# Mutating a minibinder against the toxin RelE

The target is the addiction module toxin RelE from Lactobacillaceae.

Target sequence: MYKVEISKGYEFDYMMIESNLRVNNYSDDRINKLLNKIDYQIDLLAETPGMGIRLEKHTQIPNDFRFLVCEDYLQFYKVYEKEKTVRVLRLINGRTDYLSNLGLI

Starting binder sequence: MKKEEEEEALEELLKQVKKEAKKVKKKMKKDKKGKSERDKRKIFRKAMRKFMKKVDRFVKRRFPKMSKKEKEKLALKYKIEIFDALQKIFQ

Computed backbone of the complex, before any changes:
Amino acid sequence: MYKVEISKGYEFDYMMIESNLRVNNYSDDRINKLLNKIDYQIDLLAETPGMGIRLEKHTQIPNDFRFLVCEDYLQFYKVYEKEKTVRVLRLINGRTDYLSNLGLI
Amino acid sequence: MKKEEEEEALEELLKQVKKEAKKVKKKMKKDKKGKSERDKRKIFRKAMRKFMKKVDRFVKRRFPKMSKKEKEKLALKYKIEIFDALQKIFQ
């Protein structure tokens, strides 16, 4: 099993998404259903760290990011095989300029 | 003048948040004892949600005539500052 580490940047992203949904009057039920799906995907990474899509495959930019798709949101992470660790780094709306947000362009 | 008002309001909000955060830190330490990393993250997120809601309410109350879009933009700016401050306190 891999250790799953959640970065401070991911925690901030997570809270901003939740906060924006509440400001835009989404119900608690709707918000909780989304966040539960997001959390469930992260839980799976301990057993299946390679389940995400390699970002390099979808760009022409060398990088080590992988991502999971959850509704409109992308969950970016990296796998450190030697340390048997997954680091979950960002949670970004896929309709935004996430390549710039990640510092790749 | 408008920027000065927004900066003064942020300092007021930070003062309130820092005072409350000391109490929340003690409660979180107690609640996290013996918990899994998953449960510790849930406890952290519950506390942070309280503060993010506080920012939204603060902006609405302090700047009632500001448009919805302007309030959202200002609230985001404040949430960045609040998050940074809270991380330092909760360390």
């Amino acid at each position: 099993m891999y250790k799953v580490e959640i970065s401070k940047g991911y925690e901030f992203d997570y809270m901003m998404i939740e906060s924006n949904l509440r400001v835009n009057n989404y119900s608690d039920d709707r918000i909780n259903k989304l966040l539960n799906k997001i959390d469930y995907q992260i839980d799976l990474l301990a057993e299946t760290p390679g389940m995400g899509i390699r970002l390099e495959k979808h760009t022409q930019i060398p990088n080590d990011f992988r991502f999971l798709v959850c509704e409109d949101y992308l969950q970016f992470y990296k796998v450190y095989e030697k340390e048997k660790t997954v680091r979950v780094l960002r949670l970004i709306n896929g309709r935004t300029d996430y390549l710039s947000n990640l510092g790749l362009i | 003048m408008k920027k000065e008002e927004e900066e003064e309001a942020l300092e007021e909000l930070l003062k309130q948040v820092k005072k409350e955060a000391k109490k929340v830190k003690k409660k979180m330490k107690k609640d996290k004892k013996g918990k899994s990393e998953r449960d510790k993250r849930k406890i952290f997120r519950k506390a942070m949600r309280k503060f993010m809601k506080k920012v939204d309410r603060f902006v609405k109350r302090r700047f009632p005539k500001m448009s919805k879009k302007e309030k959202e933009k200002l609230a985001l700016k404040y949430k960045i500052e609040i998050f940074d401050a809270l991380q330092k306190i909760f360390q």

The structures and binding effects described here may be plausible, but all are computed and none is measured.

## R49->K

Binder R49, on helix 2, forms a salt bridge with target E18 while lying near the like charge of target R22. With lysine here, predicted binding is sharply reduced, and the starting design remains the template, the best design so far and the basis of the next variant.

The variant cannot be placed reliably on the target. Positive charge alone is apparently insufficient, and arginine's reach or broad guanidinium group may matter.

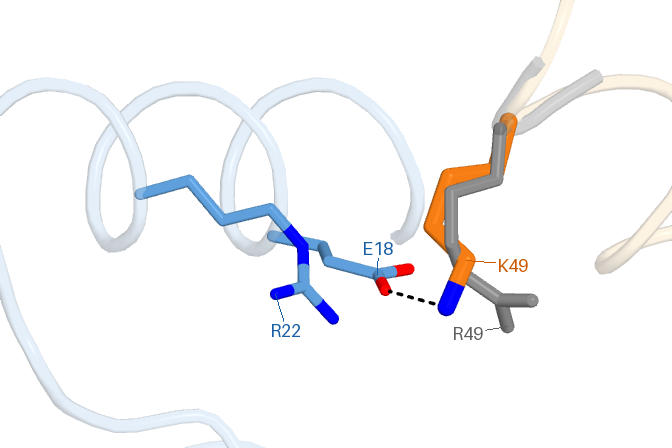
R49->K beside target E18 and R22, with the old side chain in gray, the new one in orange and target residues in blue. Here and below, any dashes link polar atoms that lie close in one sampled model; only those that persist from model to model count as bonds in the text.

## F51->L

Binder F51 also sits on helix 2 but makes no consistent contact with RelE. Leucine leaves predicted binding essentially unchanged and is not kept.

L51 stays off the target too, although the pose shifts: binder F44 and M48 gain contact with target F12, while binder K79 loses its hydrogen bond to target S19. Such gains and losses may roughly cancel.

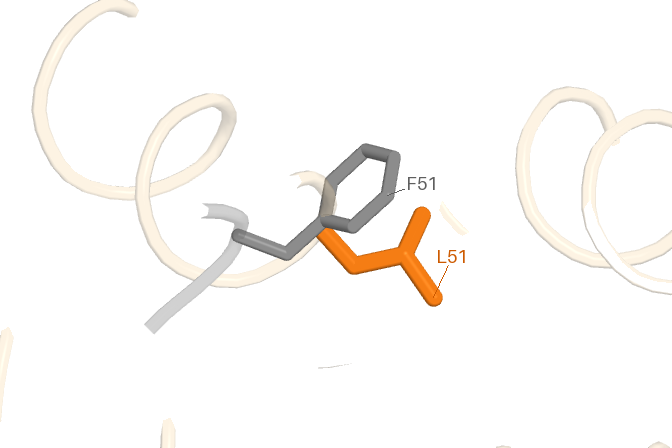
F51->L, with no target residue near enough to draw.

## K53->I

On helix 2, binder K53 rests against target R22, bringing two positive charges together. The isoleucine variant is expected to be a stronger binder and becomes the template.

I53 only grazes R22, and binder F44 loses contact with target E11, so the gain probably comes from relieving repulsion more than from new packing.

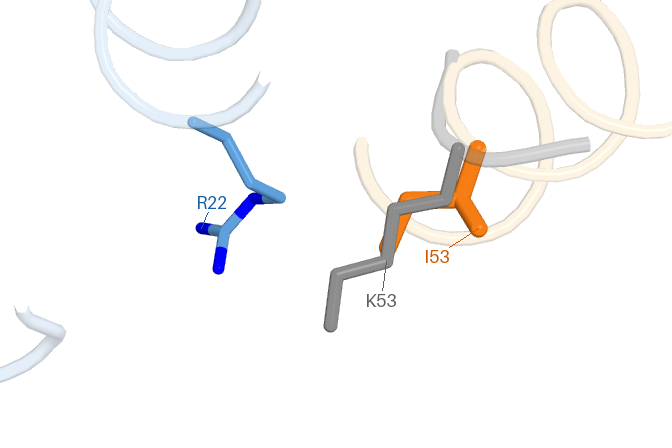
K53->I next to target R22.

## M52->F

Binder M52, on helix 2, touches target M16 in the starting design but has no consistent partner in the template. Phenylalanine improves predicted binding and is carried forward with I53.

The ring lies against target F12, M15 and M16. A rigid, nonpolar side chain plausibly covers this hydrophobic patch better than flexible methionine does.

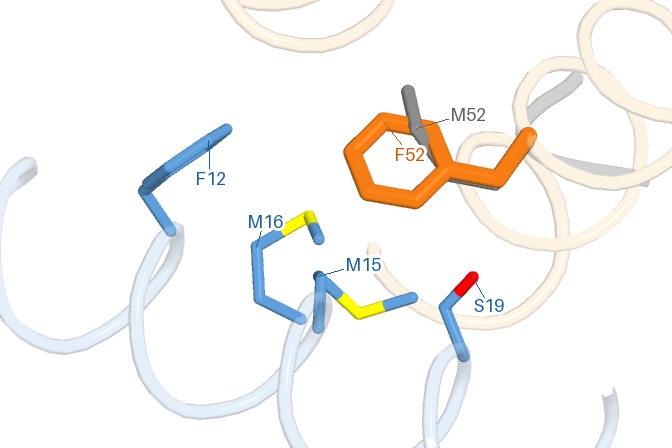
M52->F among target F12, M15, M16 and S19.

## F83->Y

From helix 3, binder F83 contacts target E11 and F12. Tyrosine adds a hydroxyl to its ring. Predicted binding is greatly reduced, and the template keeps F83.

Y83 still meets F12 but exchanges E11 for target M15. The hydroxyl may be costly to accommodate beside these nonpolar residues, or may displace the ring.

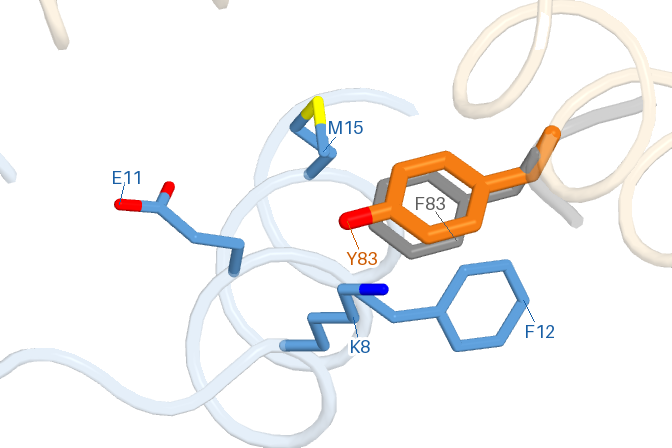
F83->Y with target K8, E11, F12 and M15.

## P64->A

Binder P64 lies in the loop between helices 2 and 3, without a lasting target contact. The alanine variant is expected to be a much weaker binder and is dropped.

A64 has no target partner either, yet the binder adopts a different pose. Local contacts do not explain this; proline may restrain the loop and so help orient the two binding helices.

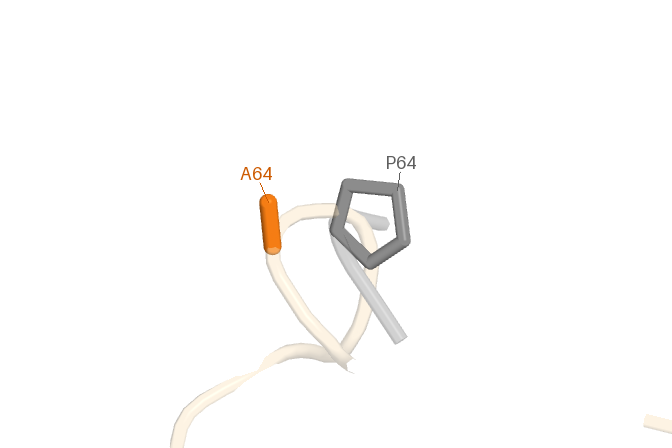
P64->A, with the old binder laid onto the new pose and no target residue close enough to draw.

## M48->W

Binder M48, on helix 2, leans on target M15. Substituting tryptophan reduces predicted binding substantially, so methionine stays.

W48 still touches M15, but its neighbors rearrange: binder R45 loses M15, and binder F83 moves from target E11 to M15. The bulky indole probably disturbs the packing around this target methionine.

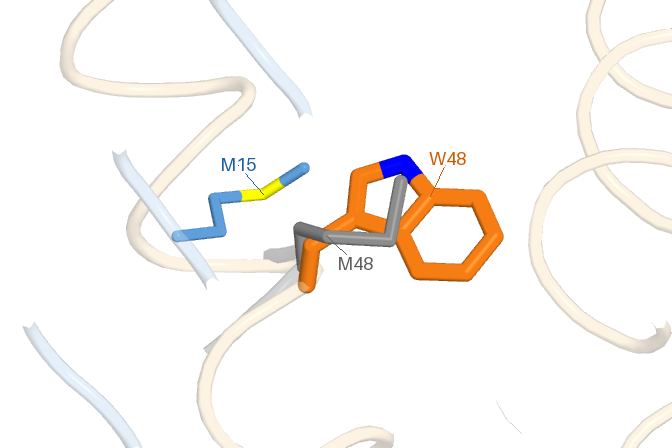
M48->W against target M15.

## F52->Y and K79->R

Binder F52 covers target F12, M15 and M16, while binder K79, on helix 3, touches M16 and hydrogen-bonds to target S19. Together, tyrosine and arginine give a far weaker predicted binder, and neither is retained.

Y52 keeps only M15, R79 keeps only the hydrogen bond, and binder M48 loses M15. Added contacts from binder R38 and R41 to target D43 do not compensate. Lost hydrophobic packing is the likely cause, though the mutations cannot be judged separately.

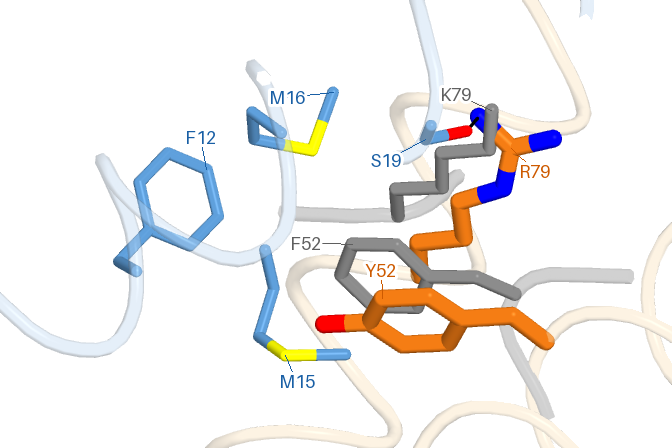
F52->Y and K79->R with target F12, M15, M16 and S19.

## R38->L and F52->R

Binder R38, on helix 2, forms a salt bridge with target D43, and binder F52 sits on the hydrophobic patch. When they become leucine and arginine, predicted binding is severely reduced, and the template stands.

No reliable pose emerges. Removing a salt bridge and pushing a charge onto a nonpolar surface could both contribute.

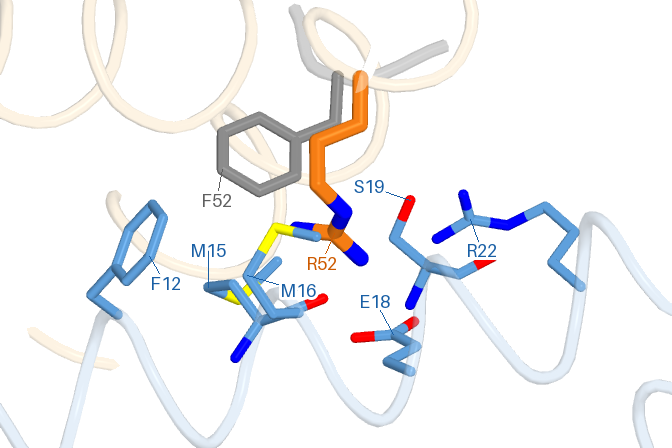
F52->R, with the variant laid onto the earlier design's pose, near target F12, M15, M16, E18, S19 and R22.

## F83->E

Glutamate replaces the ring of binder F83, which lies against target E11 and F12. This variant is expected to bind much more weakly and is set aside.

E83 still touches F12 but comes close to the negative charge of target D13. The pose shifts, and binder R49 loses its packing against target E18. Repulsion and the loss of aromatic surface probably act together.

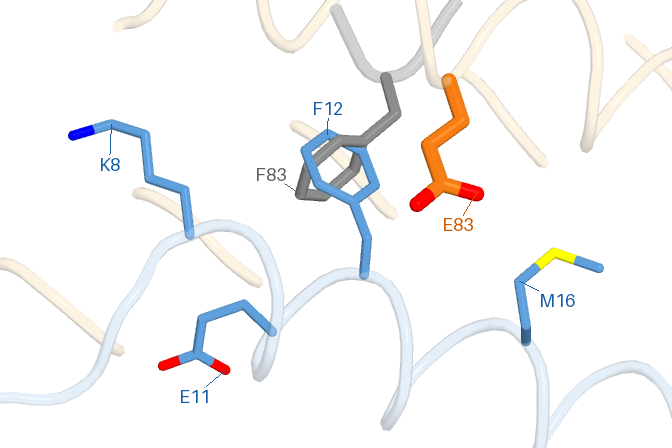
F83->E with target K8, E11, F12 and M16.

## K68->A and F83->Y

Both positions are on binder helix 3, where K68 brushes target N24 and F83 meets target E11 and F12. Predicted binding is greatly reduced with this pair, which is not carried forward.

A68 has no consistent partner. Y83 keeps F12 and hydrogen-bonds to the backbone of target K8, but that bond brings no rescue. Since tyrosine alone carries a large predicted penalty, it could account for the result without any contribution from alanine.

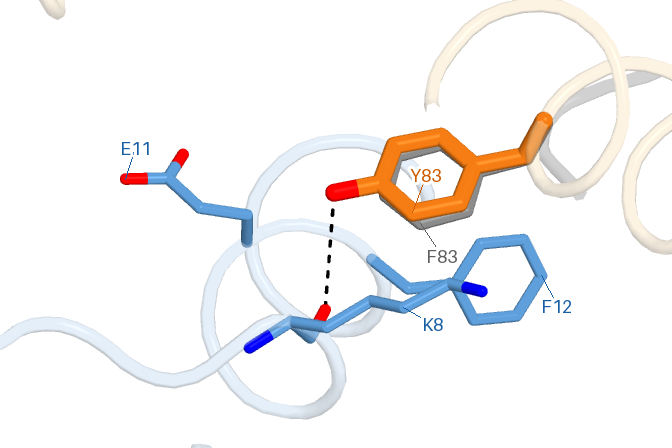
F83->Y beside target K8, E11 and F12.

## F52->W and I53->T

In the template, binder F52 contacts target F12, M15 and M16, and its neighbor I53 rests on target R22. Tryptophan and threonine at these positions make a much weaker predicted binder, so both are discarded.

W52 reaches the same patch, but T53 loses R22. Binder K79 also lets go of target M16 and S19, and binder R45 loses its salt bridge to target D39. The larger ring may crowd its surroundings, although threonine could share the responsibility.

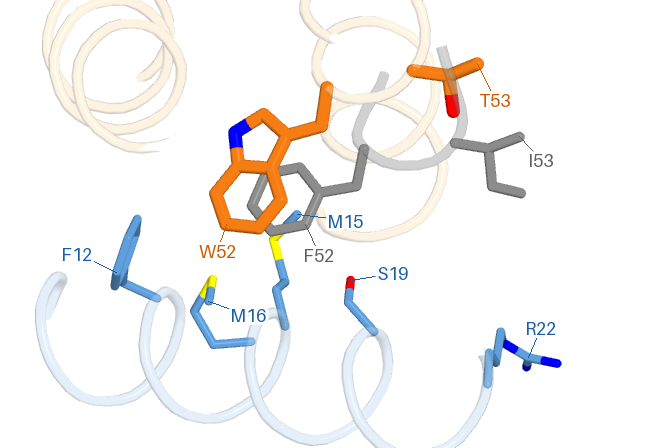
F52->W and I53->T with target F12, M15, M16, S19 and R22.

## E72->D and F83->Y

Binder E72, on helix 3, makes glancing contact with target V23, while binder F83 lies on target E11 and F12. The double mutation sharply reduces predicted binding, leaving the template as it is.

The shorter D72 loses V23, which binder D56 now touches, and Y83 contacts target F12 and M15. Tyrosine is again the likely cause; the effect of aspartate is unresolved.

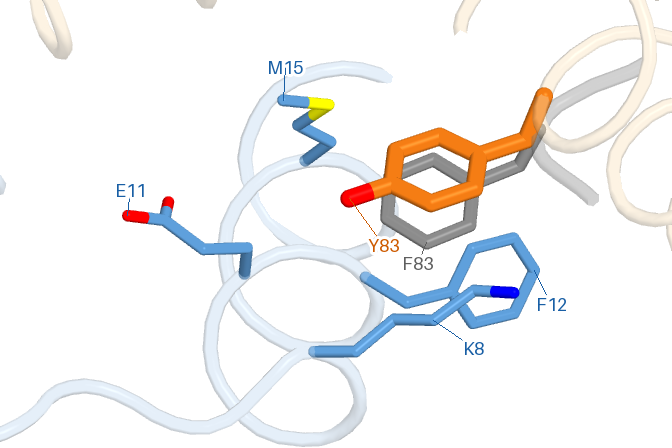
F83->Y among target K8, E11, F12 and M15.

## R49->H

Binder R49 pairs with target E18 and lies along target R22. With histidine, the design is expected to be a far weaker binder, and arginine is retained.

H49 touches R22 and hydrogen-bonds to target S19, but the salt bridge is gone. Binder R45 takes up E18, giving up its salt bridge to target E11 and its hydrogen bond to target Y14. Together with the lysine variant, this suggests that arginine is particularly suited to holding E18, leaving R45 free for its own partners.

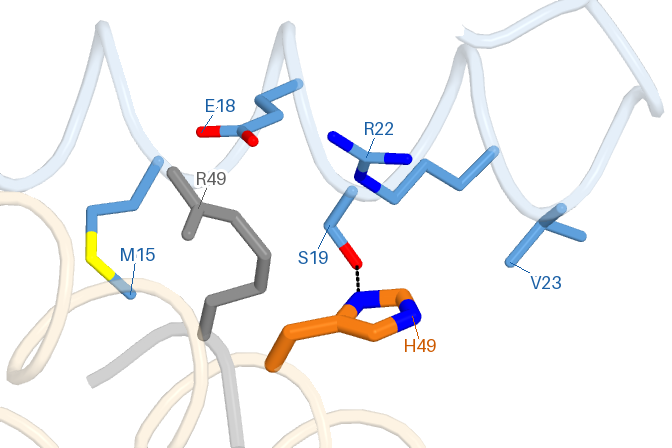
R49->H with target M15, E18, S19, R22 and V23.

## R38->Y

Tyrosine replaces binder R38, the salt-bridge partner of target D43. Predicted binding is reduced, and the mutation is not kept.

Y38 only skims target D39 and D43. A neutral ring presumably cannot replace the attraction of a positive side chain to this acidic spot.

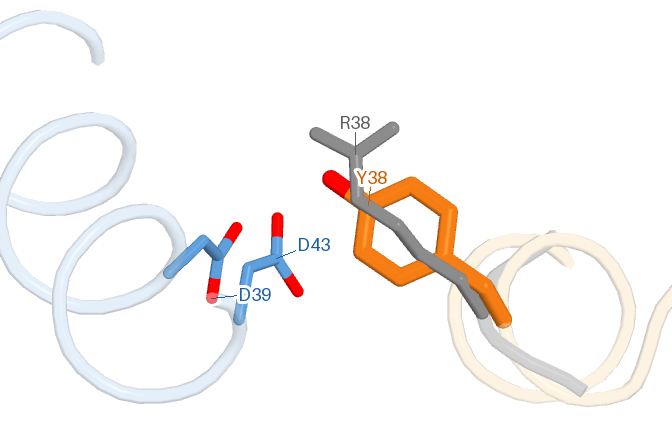
R38->Y near target D39 and D43.

## R38->L and F52->Y

This variant changes binder R38, paired with target D43, and binder F52, seated on target F12, M15 and M16. It is expected to be a much weaker binder and does not replace the template.

The complex is too uncertain for contacts to be assigned. Losing the charge pair and bringing a hydroxyl to the nonpolar patch are both plausible causes, but neither mutation is tested alone.

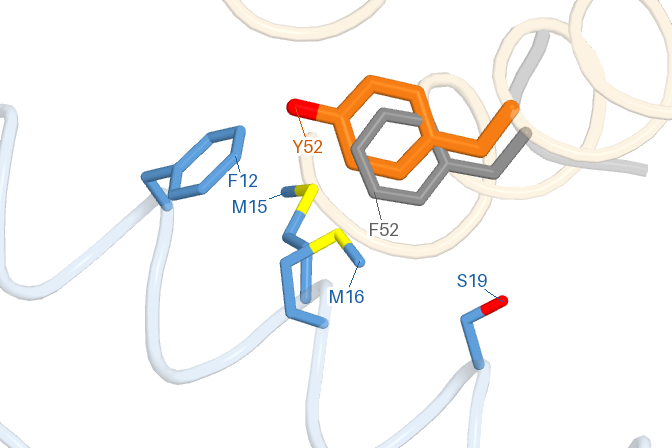
F52->Y with target F12, M15, M16 and S19.

## R38->K and L76->F

Binder R38 pairs with target D43, and binder L76, on helix 3, contacts target F12 and M16. With lysine and phenylalanine, predicted binding is improved, and both mutations enter the template.

The partners stay the same: K38 preserves the salt bridge, and F76 lies on F12 and M16. The larger ring may fill the space beside binder F52 more completely, but the gain cannot be assigned to either mutation alone.

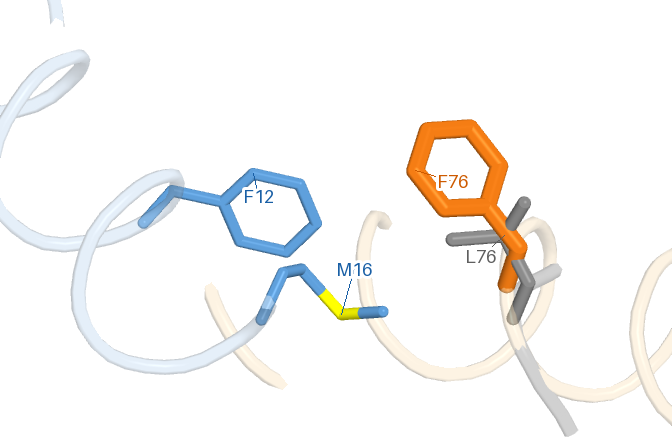
L76->F against target F12 and M16.

## I80->T and K88->D

On binder helix 3, I80 touches target F12, whereas K88 has no regular target partner. Threonine and aspartate leave predicted binding about the same and are not adopted.

T80 still reaches F12, and D88 stays off the target. Threonine, branched like isoleucine, may preserve enough of the packing.

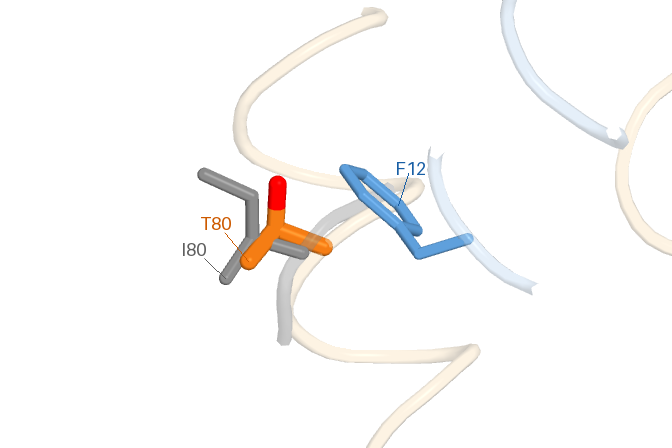
I80->T beside target F12.

## D31->N and D84->F

Neither binder D31, on helix 1, nor binder D84, on helix 3, consistently contacts RelE. Predicted binding is effectively unchanged with asparagine and phenylalanine, so the template is kept.

N31 remains without a partner, and F84 merely brushes target K8, probably too lightly to matter.

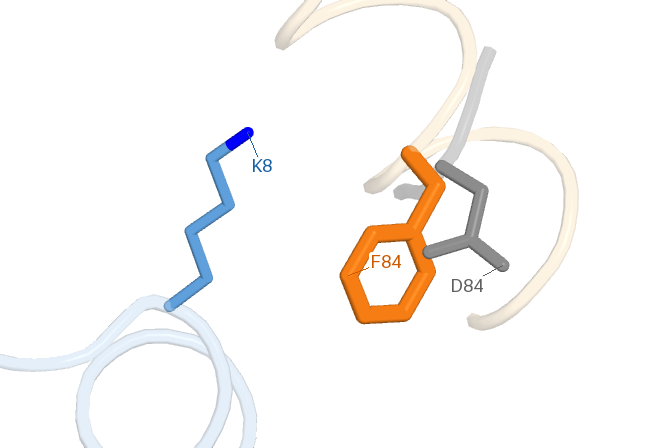
D84->F near target K8.

## The design with R38->K, M52->F, K53->I and L76->F

The best design overall carries these four mutations. It is expected to be a much stronger binder than the starting design, and its interface is modelled with confidence.

Final binder sequence: MKKEEEEEALEELLKQVKKEAKKVKKKMKKDKKGKSEKDKRKIFRKAMRKFFIKVDRFVKRRFPKMSKKEKEKLAFKYKIEIFDALQKIFQ

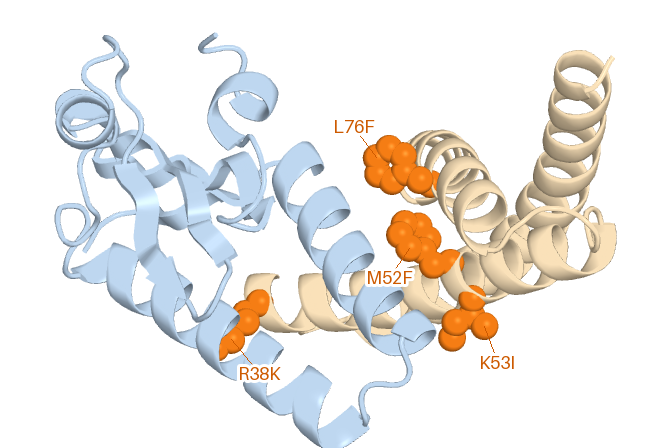
The whole final complex, with the target in pale blue, the binder in pale orange and the side chains that differ from the start as orange spheres.

## What RelE wants from a binder

The predictions favor close nonpolar cover over target F12, M15 and M16, supplied by binder M48, F52, F76 and F83. Phenylalanine helps on its own at binder position 52, and is favored at 76 in combination with K38. Binder I80 adds to this cover but appears to tolerate threonine, and binder K79 borders it with a hydrogen bond to target S19. Extra bulk or polarity in the center is disfavored: tryptophan at 48, tyrosine or glutamate at 83 and, though seen only in double mutants, tyrosine, tryptophan or arginine at 52.

Around the patch, the predictions favor positive side chains facing the target's acids: binder R45 with target E11 and D39, arginine or lysine at binder position 38 with target D43, and binder R49 with target E18, where neither lysine nor histidine substitutes. Opposite target R22, binder position 53 does better with isoleucine than with lysine. Binder P64 is also worth preserving, since its replacement sharply reduces predicted binding even though it lies outside the interface.